Mutating a nanobody against a pentapeptide repeat protein

The starting design was a nanobody modelled against the helices and loops toward the C-terminal end of a pentapeptide repeat-containing protein from Mycolicibacterium fortuitum. Every structure and every effect on binding described here was computed rather than measured.

Target sequence: MVADETAWADREFTGHDFREEDLSRLTTERVVFTECDFSGVDLSDCRLREASLVGVDLRKAILRQADLTGARVQDAKLDEADLRGARVDPTFWTTAKLRGAKIDIAQALAYSAAHGLDVHGA

Starting nanobody: EVQLVESGGGLVQTGGSLRLSCTASGSISSFLLTGWYRQVPGTQYELVAGIIRDGSLFYEDSVKGRFTISRDNAKNTLYLQMNSLKPEDTGMYYCAGLSRLTYQLSWGQGTQVTVSS

Backbone model:
Amino acid sequence: MVADETAWADREFTGHDFREEDLSRLTTERVVFTECDFSGVDLSDCRLREASLVGVDLRKAILRQADLTGARVQDAKLDEADLRGARVDPTFWTTAKLRGAKIDIAQALAYSAAHGLDVHGA
Amino acid sequence: EVQLVESGGGLVQTGGSLRLSCTASGSISSFLLTGWYRQVPGTQYELVAGIIRDGSLFYEDSVKGRFTISRDNAKNTLYLQMNSLKPEDTGMYYCAGLSRLTYQLSWGQGTQVTVSS
């Protein structure tokens, strides 16, 4: 595993199994992941801006402080993933499968707002 | 978008007080959450104190009774009064607002708070 960060550019992965890899701090540029298995993978502090993550399995993945801005997450599975501090687009909250995912307070408010809820303290 | 500028940080002795201010370039009442985060070494940012849209307040357990968040909507300014400061309160403090448009946090540049023994 690279000590500082792993960087991938102009790559396409289809059906690839990443489960044995530590991909924390992974940075991507123009990378497409289609139906790849990231289940249980440490992706903390990764930068997957505008990456394609279509149909990927991220269940139980660690995505703390990950940057997923602009990422395509159609059909992505994120059940039980740790998302605290992750940066995502508004549509993420209505698109991804999130049963049991860990989120922080700001994300809970964002999720609620994306579903049309108005959160009150009492 | 809306810019946030913090001020009021500095060096203070244990038991001292500081007041942080954050001025926004637009209305702070439009955020889903307005608050103060601090960067704790070894972890990322943590929400120290916040205000949601209905005015309800949130405080992290370690600062309850010592810190007071408030806002002045007319001046688009958010405040954090920090009393009884401890060395473990040392860190970079950021004003943040959760955008109703992007559902993402907007951050200021941060202001350093250093509490000496």
């Amino acid at each position: 595993m690279v000590a500082d960060e792993t960087a991938w550019a102009d790559r396409e992965f289809t059906g690839h199994d990443f489960r044995e890899e530590d991909l924390s701090r992974l940075t991507t540029e123009r990378v497409v992941f289609t139906e790849c298995d990231f289940s249980g993978v440490d992706l903390s502090d990764c930068r997957l801006r505008e990456a394609s993550l279509v149909g990927v399995d991220l269940r139980k993945a660690i995505l703390r402080q990950a940057d997923l801005t602009g990422a395509r997450v159609q059909d992505a599975k994120l059940d039980e993933a740790d998302l605290r501090g992750a940066r995502v687009d508004p549509t993420f909250w209505t698109t991804a499968k999130l049963r049991g995912a860990k989120i922080d307070i700001a994300q809970a408010l964002a999720y609620s707002a994306a579903h049309g809820l108005d959160v009150h303290g009492a | 978008e809306v810019q946030l500028v913090e001020s009021g940080g500095g060096l203070v002795q244990t038991g001292g007080s500081l007041r942080l201010s954050c001025t926004a370039s637009g209305s702070i009442s439009s955020f889903l959450l307005t608050g103060w985060y601090r960067q704790v070494p070894g972890t990322q940012y943590e929400l120290v104190a916040g205000i949601i849209r209905d005015g309800s307040l949130f405080y992290e357990d370690s600062v309850k009774g010592r810190f007071t968040i408030s806002r002045d909507n007319a001046k688009n300014t958010l405040y954090l009064q920090m009393n009884s400061l401890k060395p473990e309160d040392t860190g970079m403090y950021y004003c943040a607002g959760l955008s109703r448009l992007t559902y993402q946090l907007s951050w200021g540049q941060g202001t350093q708070v250093t509490v000496s023994s």

Residues were numbered sequentially along each chain, not by an antibody scheme. The binder's Leu32, Leu33, Leu98, Tyr103 and Leu105 covered a nonpolar helical surface formed by the target's Pro90, Ala106, Leu109, Ala110, Ala113 and Ala114, while binder Leu47 and Phe58 met target Ile105. On one side, CDR2 lay against the target loop from Asp118 to Gly121. On the other, Gln104 of CDR3 hydrogen-bonded to target Arg87 and Val88. Each step mutated the parent, meaning the best binder so far, and was compared with it.

1. The first step put tryptophan in place of Ile52 and asparagine in place of Asp54. Ile52 had rested on target Leu109, Val119 and His120, while Asp54 had touched His120 and hydrogen-bonded to the Gly121 backbone. The pair was expected to hurt binding badly. No reliable pose emerged, possibly because the indole was too large for the space isoleucine had filled.

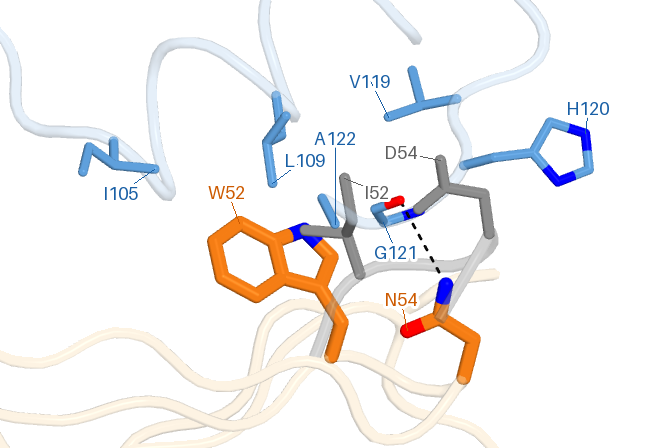
Trp52 and Asn54 near target Leu109, Val119, His120 and Gly121, with old side chains gray, new ones orange and target residues blue. Throughout, dashed lines are the polar contacts of just the one model drawn; some don't hold up in repeat predictions, and the text doesn't count them.

2. Glutamate went in place of Ser56, which had hydrogen-bonded to the target's Gly121 backbone, and glycine in place of Tyr103, which had covered target Pro90, Ala110, Ala113 and Ala114 and bonded to the Ala113 backbone. These mutations were expected to hurt greatly. The binder could not be placed with confidence, and removing the ring plausibly left a nonpolar patch bare.

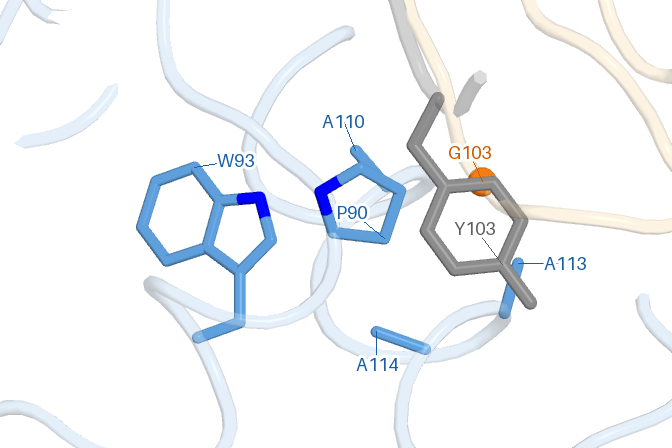
Glycine in place of Tyr103, beside target Pro90, Trp93, Ala110, Ala113 and Ala114.

3. Valine in place of Ile52 and alanine in place of Asp54 shortened two side chains that had leaned on target His120. This was expected to hurt severely, and the pose became uncertain. Smaller residues may have given the target loop too little support, and alanine could not supply the side-chain hydrogen bond to Gly121.

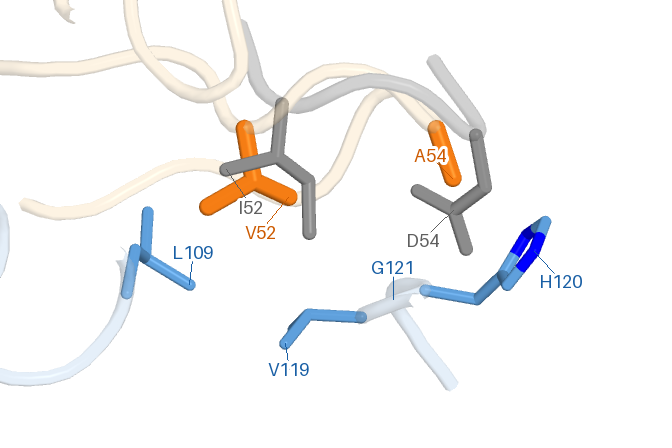
Val52 and Ala54 with target Leu109, Val119, His120 and Gly121.

4. This step set asparagine in place of Arg53, the salt-bridge partner of target Asp118, and phenylalanine in place of Gln104, which had bonded to target Arg87 and the Val88 backbone. Together they were expected to hurt a great deal. No dependable complex was found. Asparagine lacks the charge and phenylalanine the amide, so polar contacts on both flanks were probably lost at once.

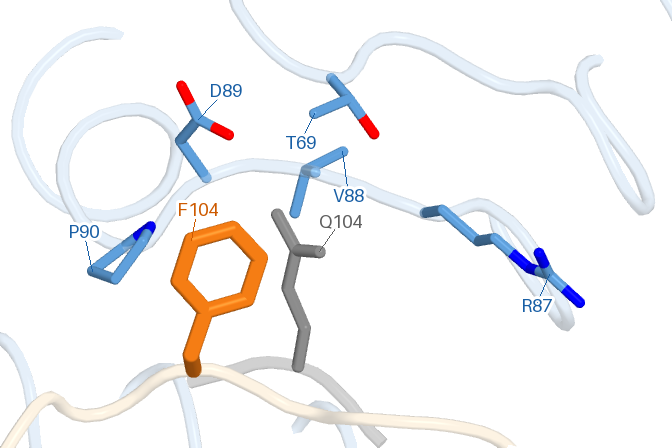
Phenylalanine in place of Gln104, near target Arg87, Val88 and Asp89.

5. Valine in place of Ile52 was paired with tyrosine in place of Thr102. The isoleucine had sat against target Leu109, Val119 and His120, whereas the threonine had only grazed target Val88 and Pro90. The combination was expected to hurt badly and gave no settled pose. Its overlap with step 3 cast suspicion on valine, though neither step isolated it.

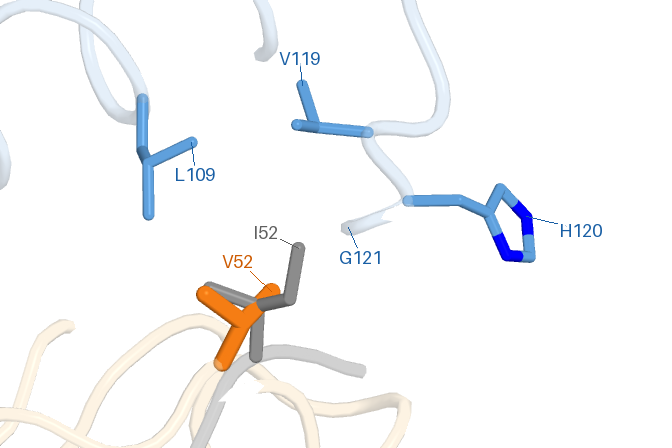
Valine in place of Ile52, facing target Leu109, Val119 and His120.

6. Aspartate was put in place of Ser56, the partner of the target's Gly121 backbone, and serine in place of Leu98, which had contacted target Ala106 and Leu109. The change was expected to hurt heavily. The binder's position was unresolved, perhaps because a small hydroxyl side chain was a poor substitute for leucine against a nonpolar helix.

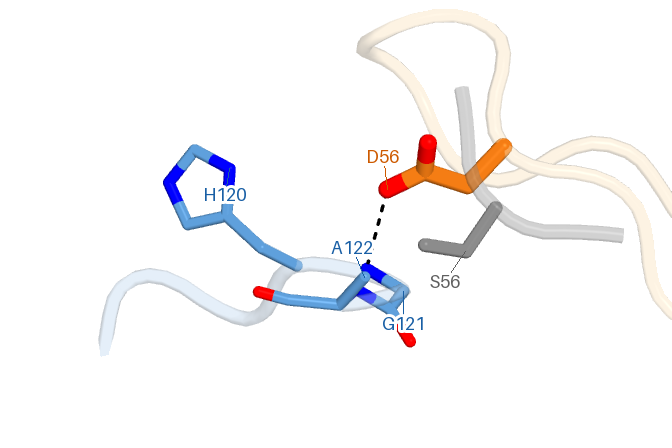
Aspartate in place of Ser56, by target His120, Gly121 and Ala122.

7. Asparagine in place of Asp54 and tyrosine in place of Ser56 altered both residues that had hydrogen-bonded to the backbone of target Gly121. The step was expected to hurt, though less than the earlier ones. With no trustworthy pose, there were no contacts to explain the difference.

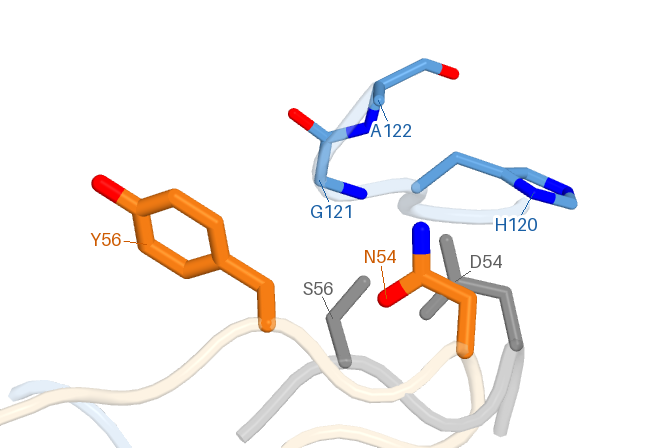
Asn54 and Tyr56 alongside target His120, Gly121 and Ala122.

8. Next came glutamine in place of Leu33, which had lain on target Ala106 and Leu109, and aspartate in place of Tyr103, which had covered target Pro90 and the nearby alanines. They were expected to hurt severely, and no convincing pose remained. Burying an amide and a carboxylate on this surface would likely cost them their water with little in return.

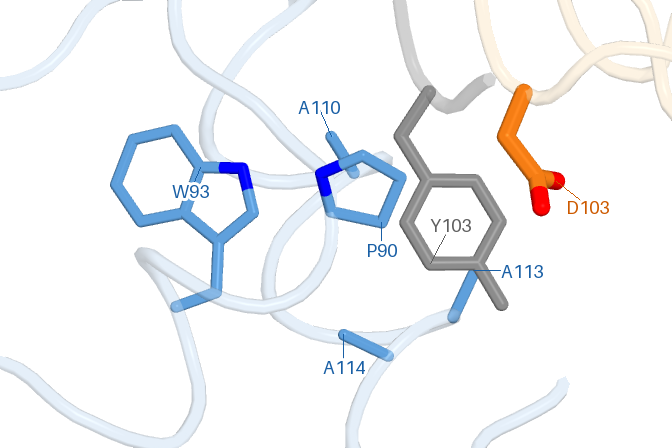
Asp103, overlaid on the parent's pose, near target Pro90, Ala110, Ala113 and Ala114.

9. Glutamate went in place of Asp54, a contact of target His120 and Gly121, and arginine in place of Phe58, which had pressed against target Ile105. This pair was expected to hurt greatly. The modelled placement was unreliable. A charged group beside the target's isoleucine was one plausible cause, and the longer acid at position 54 another.

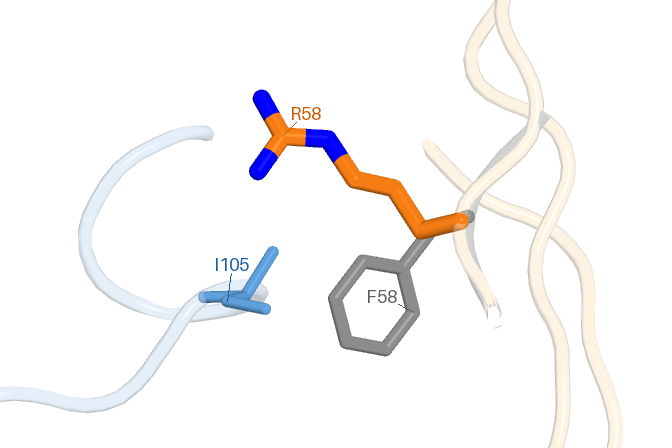
Arg58, overlaid on the parent's pose, beside target Ile105.

10. Serine in place of Asp54 came with leucine in place of Tyr103. Besides their packing contacts, the old residues had hydrogen-bonded to the target backbone at Gly121 and Ala113, respectively. The mutations were expected to help, and both were carried into a new parent. Those two bonds disappeared, but Ser54 still touched target His120, Leu103 covered the same four residues as tyrosine, and binder Gln104 gained a hydrogen bond to target Asp89. Leucine may have fitted the proline and alanines more comfortably, although the benefit could equally have come from serine.

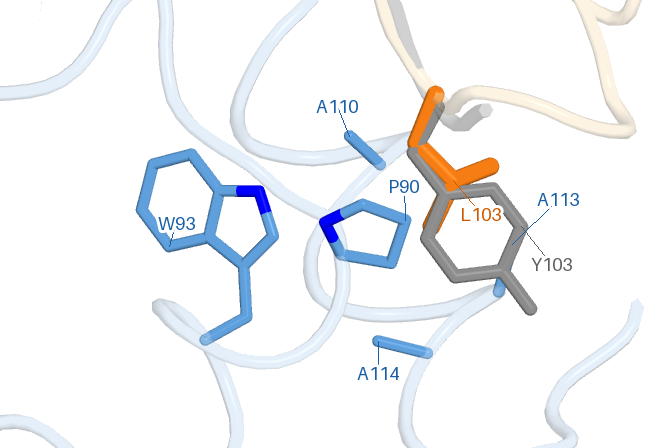
Leucine in place of Tyr103, among target Pro90, Trp93, Ala110, Ala113 and Ala114.

11. Tryptophan was tried in place of Ser56, which had bonded to target Gly121, with glycine in place of Gln104, which had bonded to target Arg87, Asp89 and the Val88 backbone. Binding was expected to stay about the same, so the parent was kept. Trp56 lay against Gly121, Gly104 made no lasting contact, and the backbone of binder Leu105 lost a hydrogen bond to target Arg87. Either these polar contacts were worth little overall, or the tryptophan made up for them.

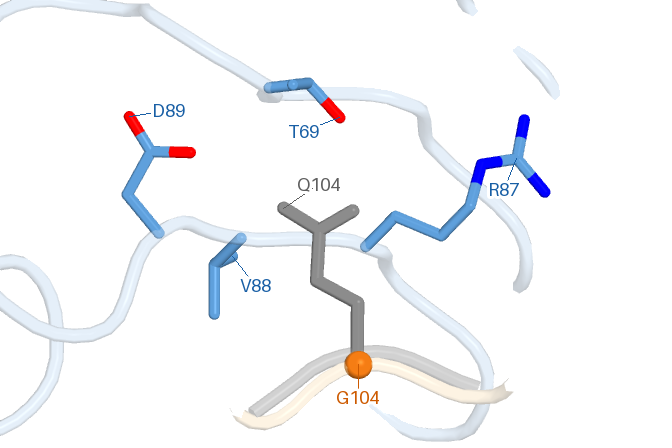
Glycine in place of Gln104, near target Arg87, Val88 and Asp89.

12. Asparagine in place of Leu33 and phenylalanine in place of Leu105 changed two neighbours of target Ala106, the first of which had also touched Leu109. They were expected to hurt badly, and the binder found no clear placement. As in step 8, a polar residue at position 33 probably suited the helix poorly, and the added ring may have crowded it.

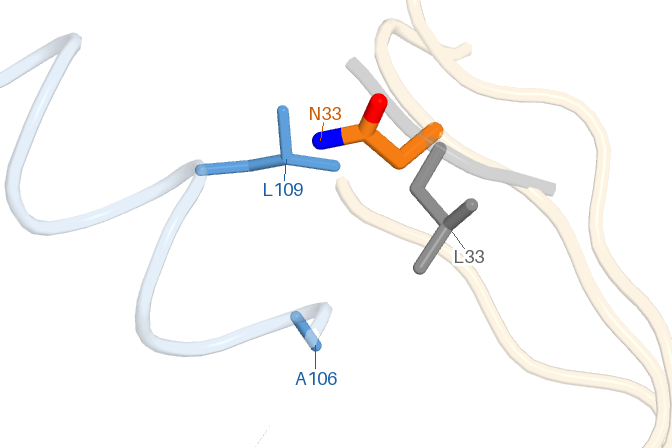
Asn33, overlaid on the parent's pose, with target Ala106 and Leu109.

13. This step put tryptophan in place of Phe58, which had contacted target Ile105, and tyrosine back in place of Leu103, which had covered target Pro90 and three alanines. It was expected to hurt greatly. Trp58 still met Ile105, Tyr103 recovered its bond to the target's Ala113 backbone, and binder Leu32 settled against that alanine. Binder Gln104, however, lost its packing with target Val88 and its bond to Asp89. The Asp89 bond had appeared alongside Leu103, suggesting that position 103 influenced how its neighbour sat, though the bulk of Trp58 may also have mattered.

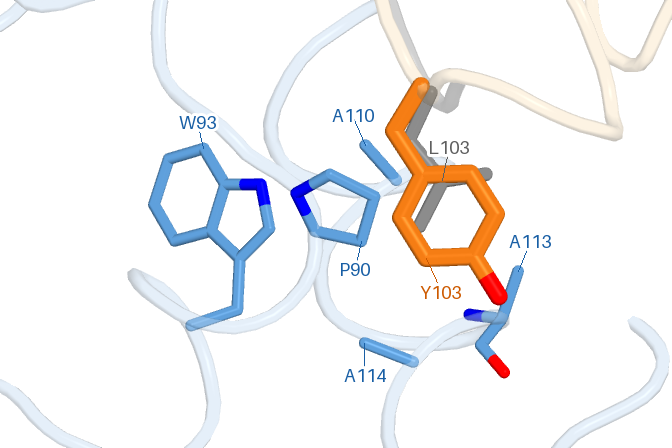
Tyrosine in place of Leu103, by target Pro90, Ala110, Ala113 and Ala114.

14. Lysine went in place of Leu32, which had only brushed target Leu109 and Ala113, and asparagine in place of Leu103, which had rested on the target's proline and alanine patch. The pair was expected to hurt severely and yielded no reliable pose. Asparagine is close to leucine in size, so polarity seemed a likelier problem than bulk, with lysine's charge possibly adding to it.

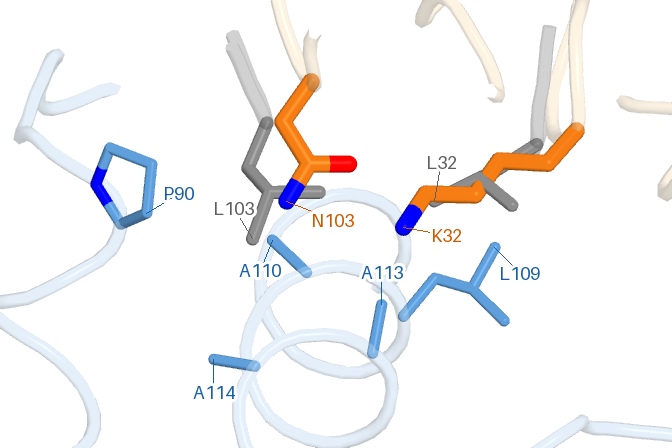
Asn103 and Lys32, overlaid on the parent's pose, near target Pro90, Leu109 and Ala113.

15. Leucine in place of Phe58 was combined with asparagine in place of Gln104. The ring had leaned on target Ile105, and the glutamine had bonded to target Arg87, Val88 and Asp89. This was expected to help, and the variant became the parent. Leu58 only skimmed Ile105. Asn104 stayed against Arg87 and kept the Val88 backbone bond but gave up the other two, and binder Leu103 lost contact with target Ala113. These thinner contacts did not explain the gain, although a shorter amide may cost less flexibility to hold in position.

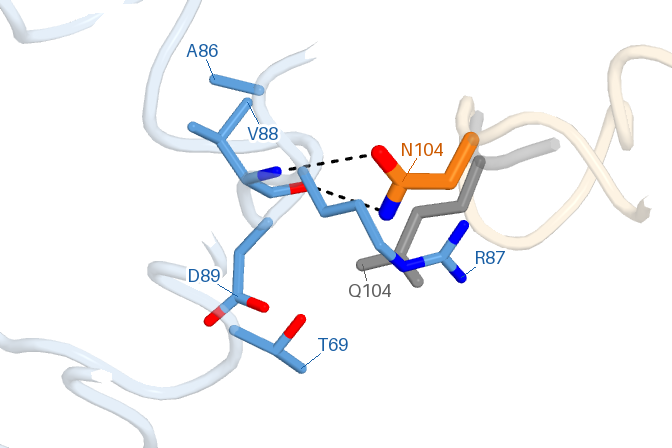
Asparagine in place of Gln104, beside target Ala86, Arg87, Val88 and Asp89.

16. Glycine was put in place of Ser54, which had touched target His120, and phenylalanine in place of Leu103, which had covered target Pro90, Ala110 and Ala114. The mutations were expected to hurt badly. Phe103 added target Ala113 to those contacts, but Gly54 scarcely reached His120 and binder Ser56 lost its bond to target Gly121. Glycine may have loosened CDR2.

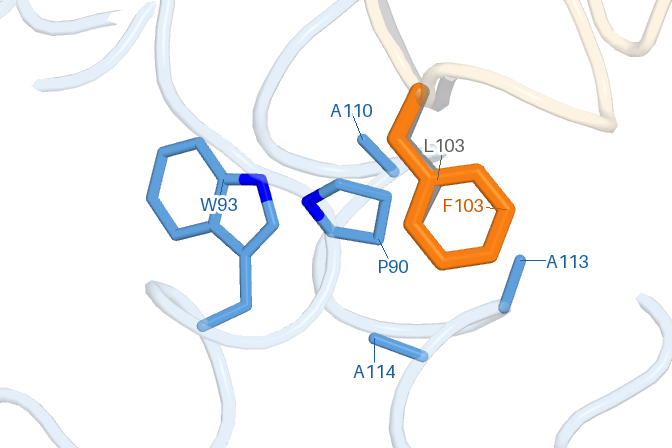
Phenylalanine in place of Leu103, with target Pro90, Ala110, Ala113 and Ala114.

17. Phenylalanine went in place of both Ser54, next to target His120, and Leu103, on target Pro90, Ala110 and Ala114. The step was expected to hurt. Phe54 contacted target Asp118 and His120, and binder Phe103 and Leu32 both reached target Ala113. Only position 54 differed from step 16, so the milder loss showed that phenylalanine was tolerated there better than glycine. The shared ring at 103 may have cost both variants something.

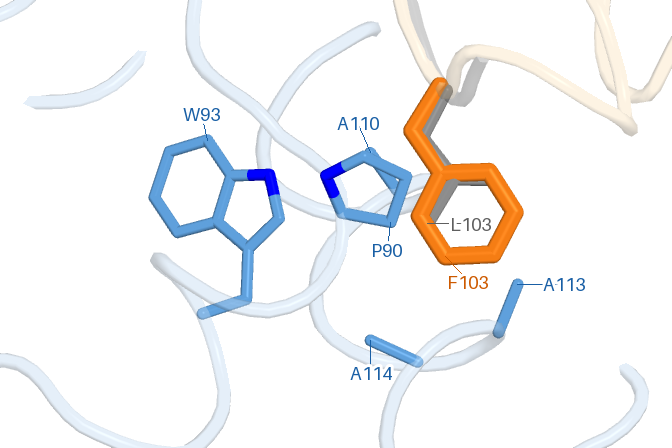
Phenylalanine in place of Leu103, near target Pro90, Trp93 and Ala113.

18. Aspartate in place of Ser56, the partner of target Gly121, was joined by tyrosine in place of Thr102, at the fringe of target Val88 and Pro90. Together they were expected to hurt. Asp56 kept the backbone bond and also lay against Gly121, while Tyr102 stayed peripheral, so the contacts offered no clear cause. Both residues allowed a pose here, albeit in a different parent, hinting that Val52 and Ser98 had been the disruptive mutations in steps 5 and 6.

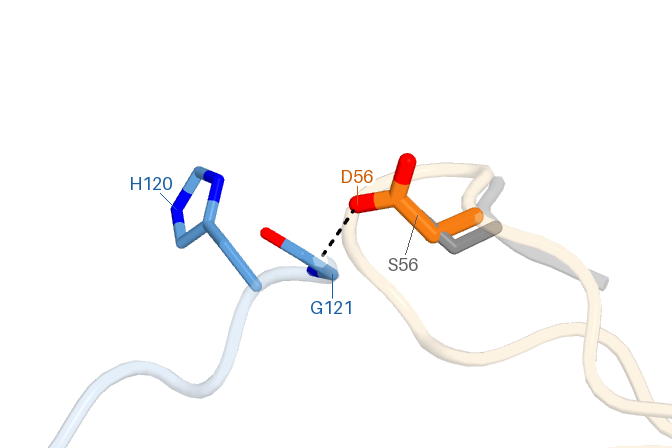
Aspartate in place of Ser56, next to target His120 and Gly121.

19. Phenylalanine in place of Leu101 came with glycine in place of Thr102. Both old residues had lightly touched target Pro90, and the threonine also Val88. The change was expected to hurt greatly. The new residues made the same faint contacts, which left the loss unexplained, though glycine may have made CDR3 less rigid.

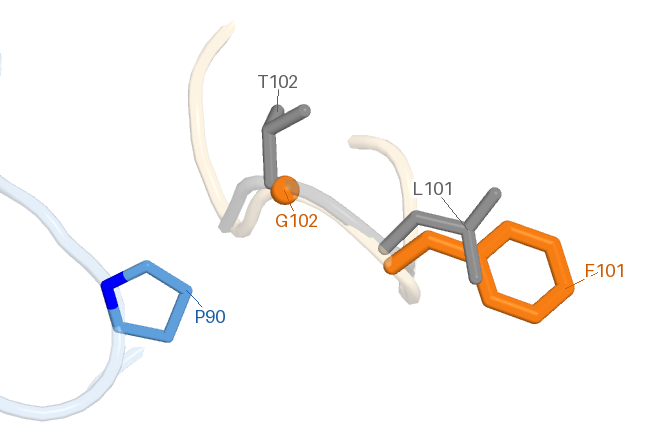
Phe101 and Gly102 beside target Pro90.

The best design overall came from step 15 and was predicted to bind far better than the start. It carried serine in place of Asp54, leucine in place of Phe58, leucine in place of Tyr103 and asparagine in place of Gln104. In its confidently modelled interface, binder Gln44 also hydrogen-bonded to target Arg64, and binder Tyr45 rested on target Gln65.

Final nanobody: EVQLVESGGGLVQTGGSLRLSCTASGSISSFLLTGWYRQVPGTQYELVAGIIRSGSLLYEDSVKGRFTISRDNAKNTLYLQMNSLKPEDTGMYYCAGLSRLTLNLSWGQGTQVTVSS

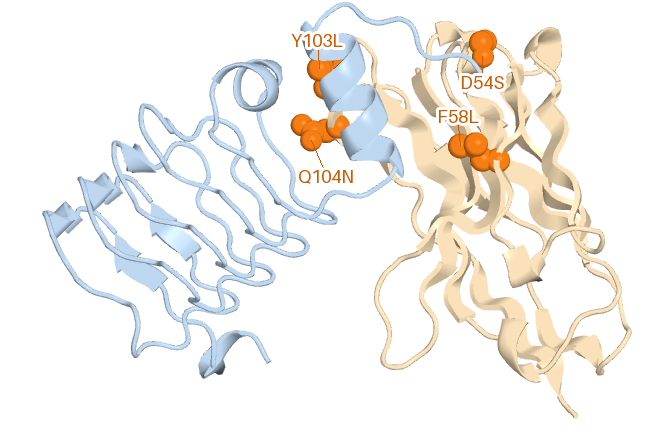
The final complex, with the target pale blue, the binder pale orange and side chains that differ from the start as orange spheres.

The predictions favored medium-sized aliphatic side chains on the target's nonpolar surface: binder Leu33, Leu98 and Leu105 around target Ala106, Leu103 over Pro90, Ala110 and Ala114, and Ile52 against Val119 and His120. On the flanks, the favored binder had Arg53 paired with target Asp118, serines at 54 and 56 beside target His120 and Gly121, and Asn104 bonded to the target's Val88 backbone, with leucine sufficient at 58. Because mutations came in pairs, these individual preferences remained inferences.

The predictions disfavored variants with polar or charged residues on the helical surface, glycine at binder positions 54, 102 or 103, a resized side chain at 52, or a return to aromatic rings at 103. Extra contacts were a poor guide, since both improvements gave up hydrogen bonds and used smaller side chains while keeping the nonpolar surface largely covered.